Nanobody design against a HicA family toxin

The site on this type II toxin-antitoxin system HicA family toxin poses a mixed chemical problem. Nonpolar side chains lie among acidic ones along a helix, next to a loop with exposed backbone, so a binder must cover greasy surface without stranding polar groups. All structures and binding outcomes here come from prediction, not measurement.

Target sequence: MSTSEFIEEVKKLGYKVRWSHKNVSKRKTKIQLFPSGKKQPIAWVFTNEMNSMRSLGVDNDLFELLVTYSLTPINQRGVT

Starting nanobody: QVQLQESGGGLVQAGGSLRLTCALSERSSSVNILGWFRQPPGKEREFVASLTRRRGSTHYTDSVKGRFTISRDNAENTLYLQMNSLKTEDTAVYYCAAIGKRKGDLYSFFPYWGQGTQVTVSS

Residues are numbered sequentially along each chain, not by an antibody scheme. Mutations are always in the nanobody, and the parent sequence is the best design so far.

Round 1. T52N/F109M alters CDR2 Thr52, which rests on target Glu64, and CDR3 Phe109, which covers target Met53, Phe63, Val67 and Leu71. Computed against the parent sequence, the pair is strongly negative for binding. No reliable pose emerges. A more polar residue at 52 or a flexible chain at 109 may pack less well, but their effects cannot be separated.

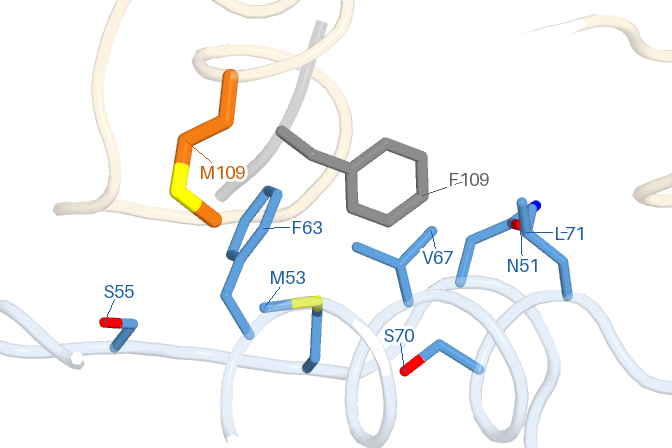
F109M near target Met53, Phe63, Val67 and Leu71, with the old side chain gray, the new one orange and target residues blue. Only one of the repeated predictions is pictured each time, with dashes for its possible hydrogen bonds; the text counts only contacts that most of the models share.

Round 2. R55Y/L106K replaces CDR2 Arg55, which pairs with target Glu9 and lies against Leu65, and CDR3 Leu106, whose backbone hydrogen-bonds to target Ser55. Relative to the parent sequence, this variant is predicted to bind far worse. Its placement is uncertain. Tyrosine cannot form the salt bridge, a plausible cost, though the lysine may also contribute.

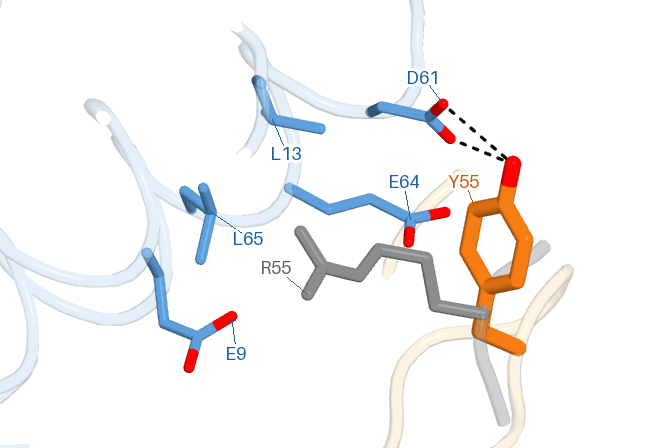
R55Y beside target Glu9, Asp61, Glu64 and Leu65.

Round 3. R53Y/Y107A changes CDR2 Arg53, which only grazes target Glu64, and CDR3 Tyr107, which lies on target Arg54 and Leu56. The predicted affinity comes out far behind that of the parent sequence. The complex is not confidently resolved. Alanine may remove ring packing without offering anything in return, or tyrosine may fit poorly at 53.

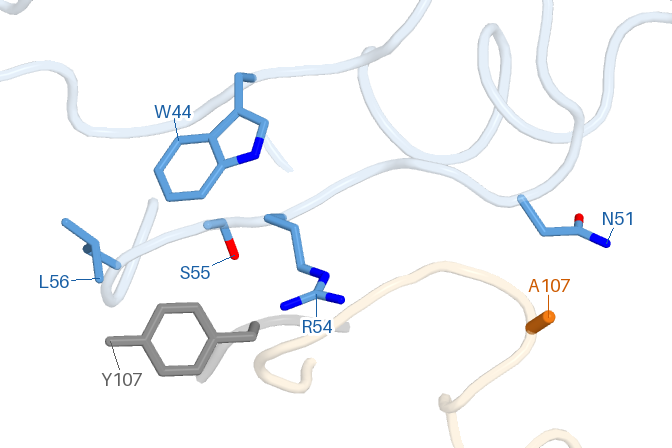
Y107A, laid onto the earlier design's pose, near target Arg54, Ser55 and Leu56.

Round 4. K101Y/S108T falls within CDR3. Lys101 hydrogen-bonds to target Asn60 and the Val58 backbone and leans on Phe63, while Ser108 brushes target Met53 and Phe63. The mutations are predicted to compromise affinity severely. Without a dependable pose, the suspected cause is the loss of a flexible, charged hydrogen-bond donor at 101.

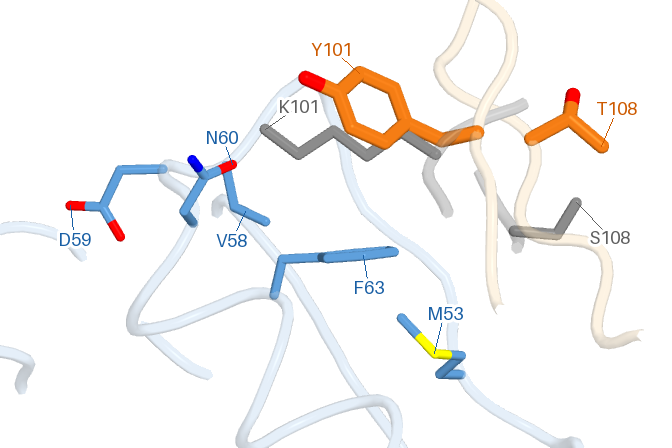
K101Y/S108T near target Met53, Val58, Asn60 and Phe63.

Round 5. R54L/K101R varies that lysine along with CDR2 Arg54, which forms a salt bridge with target Asp61, touches Asn60 and hydrogen-bonds through its backbone to Glu64. The computed result is negative for binding compared with the parent sequence. No trustworthy arrangement is found. Position 101 keeps its charge, so the missing salt bridge at 54 is the likelier explanation.

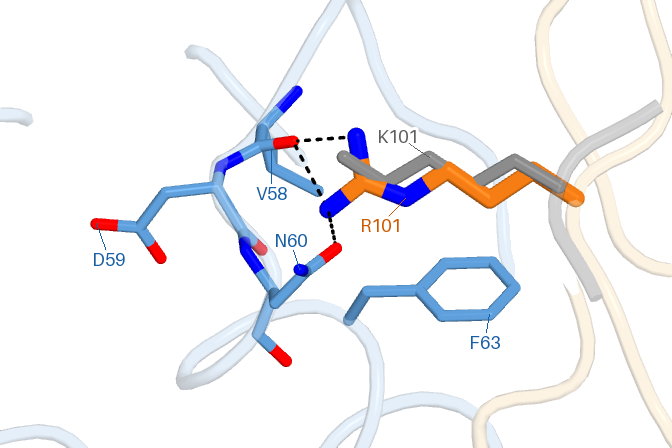
K101R beside target Val58, Asp59, Asn60 and Phe63.

Round 6. N32D/I99L changes CDR1 Asn32, which hydrogen-bonds to target Asn60 and contacts Phe63, and CDR3 Ile99, which sits on target Val67. This variant is predicted to bind worse than the parent sequence. Its contacts cannot be assigned with confidence. Aspartate may be unwelcome near an acidic helix, and leucine's different branching could also matter.

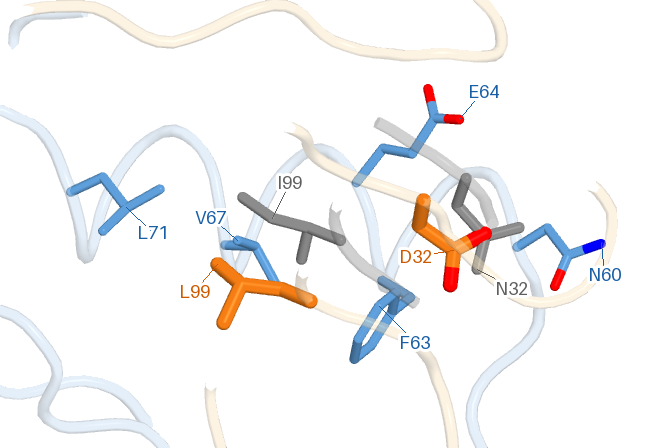
N32D/I99L near target Asn60, Phe63, Glu64 and Val67.

Round 7. R53W/K101D replaces the peripheral Arg53 and Lys101, the donor to target Val58 and Asn60. In predicted affinity, the variant trails the parent sequence by a wide margin. The pose is again unsettled. A carboxylate cannot donate to backbone oxygen, and losing two positive charges probably suits this acidic surface poorly.

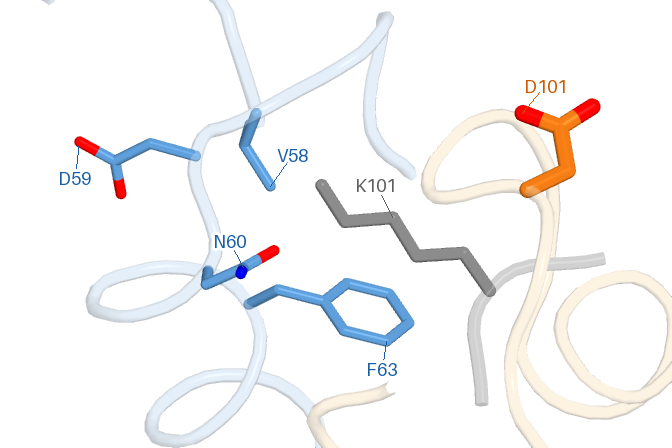
K101D beside target Val58, Asp59 and Asn60.

Round 8. K101R/Y107E changes Lys101, at target Val58 and Asn60, and Tyr107, on target Arg54 and Leu56. The mutations boost predicted affinity, and the variant becomes the parent sequence. Arg101 keeps the lysine's hydrogen bonds and adds the target Asp59 backbone. Glu107 bonds to target Ser55, including a backbone-to-backbone link. Nanobody Leu106 gains target Trp44, Ser108 gains Arg54 and Phe109 gains Asn51, while Ile99 leaves Val67. Richer hydrogen bonding to the target loop may explain the gain, with neither mutation isolated. Since K101R is tolerated here, R54L looks more suspect in round 5.

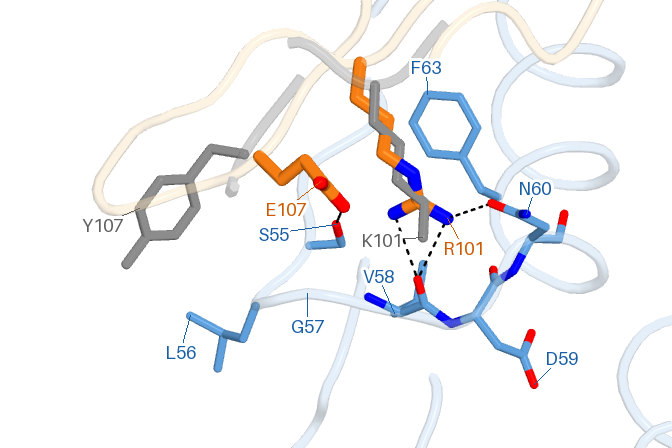
K101R/Y107E along target Ser55, Val58, Asp59 and Asn60.

Round 9. I33V/F109P alters CDR1 Ile33, on target Glu64 and Val67, and Phe109, now spanning target Asn51, Met53, Val67, Ser70 and Leu71. Computed against the parent sequence, the pair is positive for binding and is carried forward. Val33 preserves the isoleucine's contacts, while Pro109 retains only Met53 and Val67. Nanobody Ile99 returns to target Val67, and the Arg53 backbone bonds to target Glu64. Smaller side chains may let the loops settle closer, and proline may stiffen CDR3.

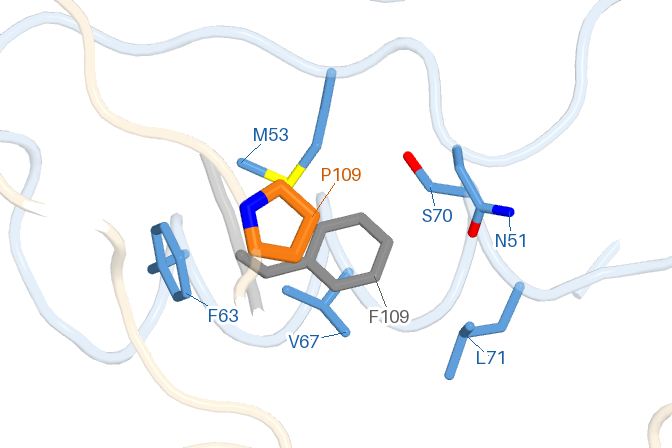
F109P near target Met53, Val67 and Leu71.

Round 10. V33F/R53L replaces Val33, against target Glu64 and Val67, and Arg53, whose backbone bonds to Glu64. Relative to the parent sequence, the variant is expected to bind much worse. No convincing pose is obtained. A phenyl ring may be too large where valine meets the helix, although this pair alone cannot assign the cause.

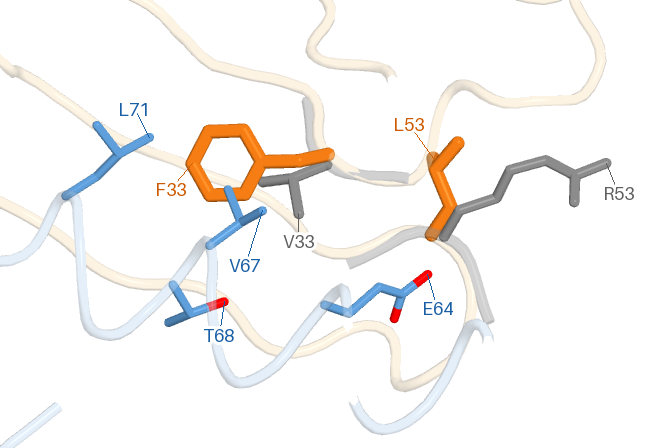
V33F/R53L near target Glu64, Val67 and Thr68.

Round 11. S50N/R53G changes CDR2 Ser50, in faint contact with target Thr68, and Arg53, with its backbone bond to target Glu64. The modelled affinity comes out behind that of the parent sequence. Asn50 gains a hydrogen bond to Thr68, but Gly53 scarcely reaches Glu64. Glycine may loosen CDR2 enough to outweigh the new bond.

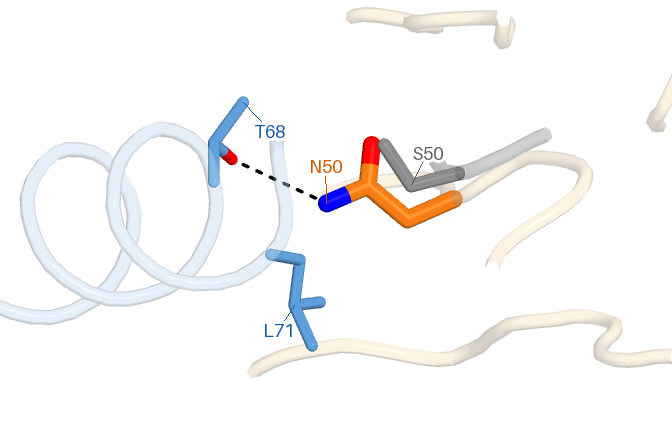
S50N near target Thr68 and Leu71.

Round 12. S30G/R53L alters CDR1 Ser30, which has no stable target contact, and Arg53, again bonded to target Glu64. The mutations raise predicted affinity, giving a new parent sequence. Gly30 stays clear of the target, Leu53 keeps the backbone bond, and nanobody Arg55 gains packing on target Glu64 and Leu65. The benefit may be indirect, through loop shape, as the mutated residues' own contacts do not explain it. Leucine's acceptance here points to V33F as the trouble in round 10.

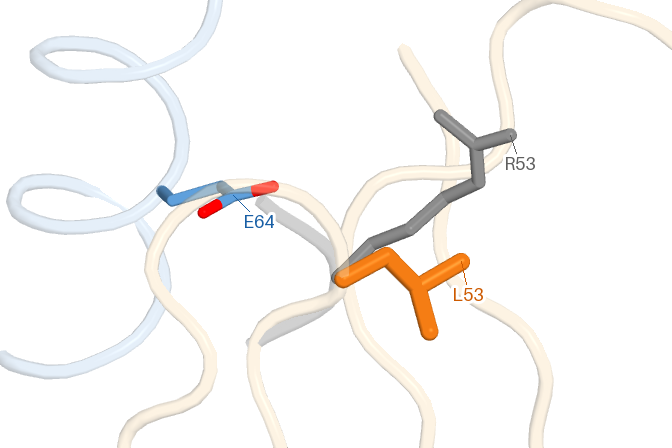
R53L beside target Glu64.

Round 13. N32M/R101M replaces Asn32 and Arg101, which both hydrogen-bond to target Asn60 and touch Phe63, with Arg101 also bonding to the Val58 backbone. The computed effect is strongly negative for binding against the parent sequence. Met32 lies on target Asn60, Phe63 and Glu64, while Met101 holds no lasting contact. Packing shifts elsewhere too, with nanobody Phe47 gaining target Pro73 and Phe37 losing target Leu71. Nonpolar contact apparently cannot replace the hydrogen bonds around Asn60.

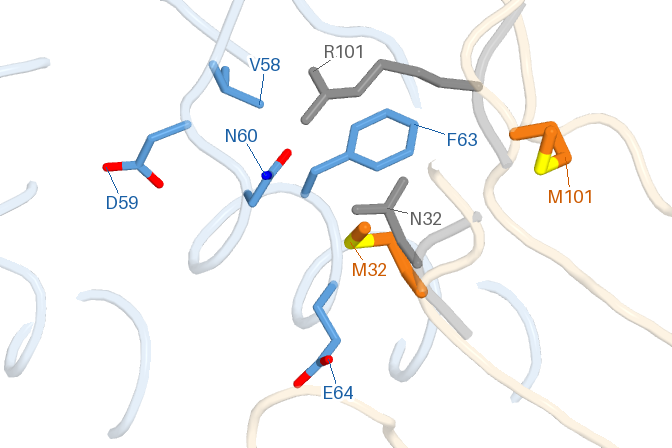
N32M/R101M near target Val58, Asn60, Phe63 and Glu64.

Round 14. R55G/I99V shortens Arg55, which pairs with target Glu9 and lies across Asp61, Glu64 and Leu65, and Ile99, on target Val67 and Leu71. The variant is predicted to bind far worse than the parent sequence. Gly55 keeps only the backbone bond to Glu64, and Val99 no longer reaches Leu71. As in round 2, losing the Glu9 salt bridge is a likely cost, here compounded by thinner packing.

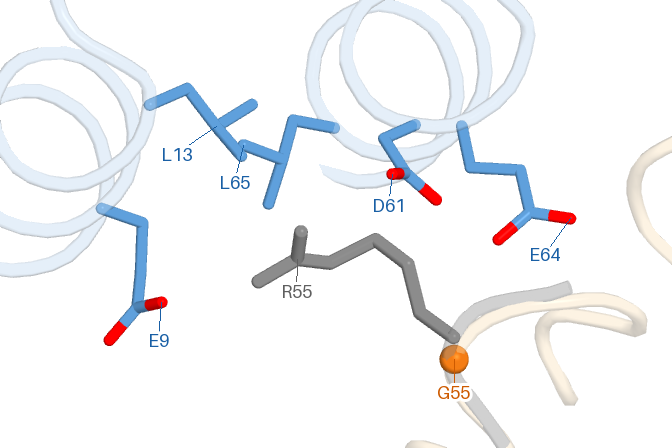
R55G near target Glu9, Asp61, Glu64 and Leu65.

Round 15. R101L/P109I changes Arg101, the donor to target Val58 and Asn60, and Pro109, on target Met53 and Val67. Set against the parent sequence, the predicted affinity falls behind. Leu101 contacts target Met53 and Phe63 without hydrogen bonds, and Ile109 shifts to target Asn51 and Leu71. Lost polar anchoring and a rearranged CDR3 could each be responsible.

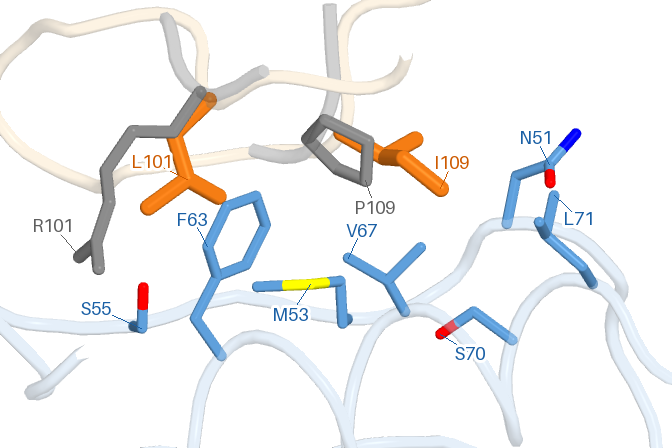
R101L/P109I near target Asn51, Met53, Phe63 and Leu71.

Round 16. R101I/S108L replaces the same hydrogen-bonding arginine and Ser108, which skims target Met53 and Phe63. The mutations sharply reduce predicted affinity. Ile101 touches target Asn60 and Phe63 but bonds to neither, and Leu108 stays marginal. Nanobody Glu107 loses its bond to the target Gly57 backbone, and Pro109 leaves target Val67. Removing the donor at 101 may unseat the surrounding loop, though added bulk at 108 could do so too.

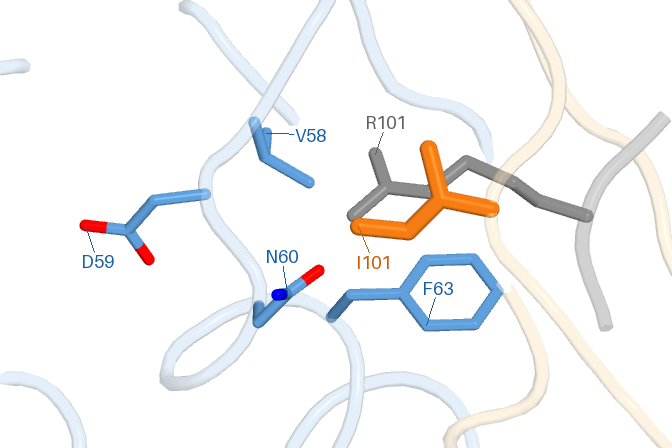
R101I beside target Val58, Asn60 and Phe63.

Round 17. R101K/L106G changes Arg101, at target Val58, Asn60 and Phe63, and Leu106, which now covers target Trp44, Arg54 and Leu56. Computed against the parent sequence, the pair is negative for binding. Lys101 reproduces the arginine's contacts, whereas Gly106 only brushes target Ser55. Nanobody Glu107 trades a side-chain bond to that serine for a backbone one, and Pro109 loses target Val67. The missing leucine packing seems the more likely cause.

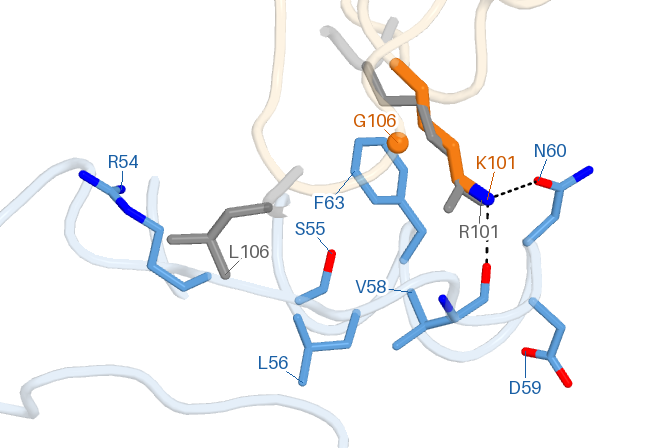
R101K/L106G near target Arg54, Leu56, Val58 and Asn60.

The best design is that of round 12, carrying S30G/I33V/R53L/K101R/Y107E/F109P. It has a confidently modelled interface and is predicted to bind far better than the start.

Final nanobody: QVQLQESGGGLVQAGGSLRLTCALSERSSGVNVLGWFRQPPGKEREFVASLTLRRGSTHYTDSVKGRFTISRDNAENTLYLQMNSLKTEDTAVYYCAAIGRRKGDLESPFPYWGQGTQVTVSS

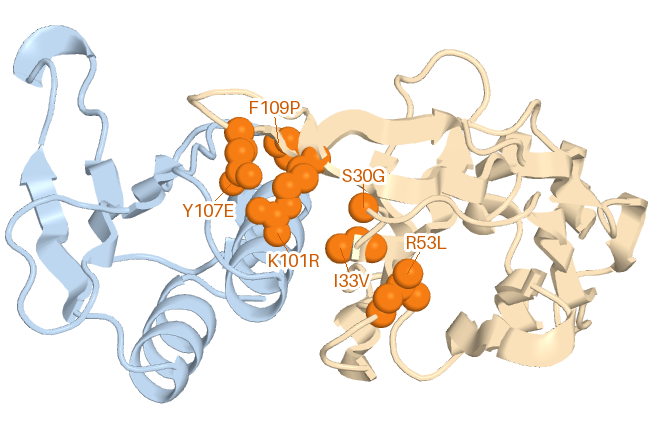
The final complex, with the target pale blue, the nanobody pale orange and side chains that differ from the start as orange spheres.

The predictions favor positive charge and hydrogen-bond donors at the target's polar sites, although every mutation is tested in a pair. Nanobody Arg54 and Arg55 meet target Asp61 and Glu9, and the CDR2 backbone holds target Glu64. Asn32 bonds to target Asn60, as does a long basic side chain at 101, preferably arginine, which also reaches the Val58 backbone. Glu107 suits the target loop at Ser55 and Gly57.

On the nonpolar surface, the predictions favor moderate size: nanobody Val33, Ile99 and Pro109 around target Val67, and Leu106 against target Trp44 and Leu56. Framework Phe37 and Phe47 cover target Leu71, and Thr61 and Asp62 bond to target Gln76, though these four are untested. The modelled outcomes argue against nonpolar or acidic residues at nanobody positions 32 and 101, removing either CDR2 salt bridge, aromatic bulk at 33 or 53, and glycine at 53, 55 or 106.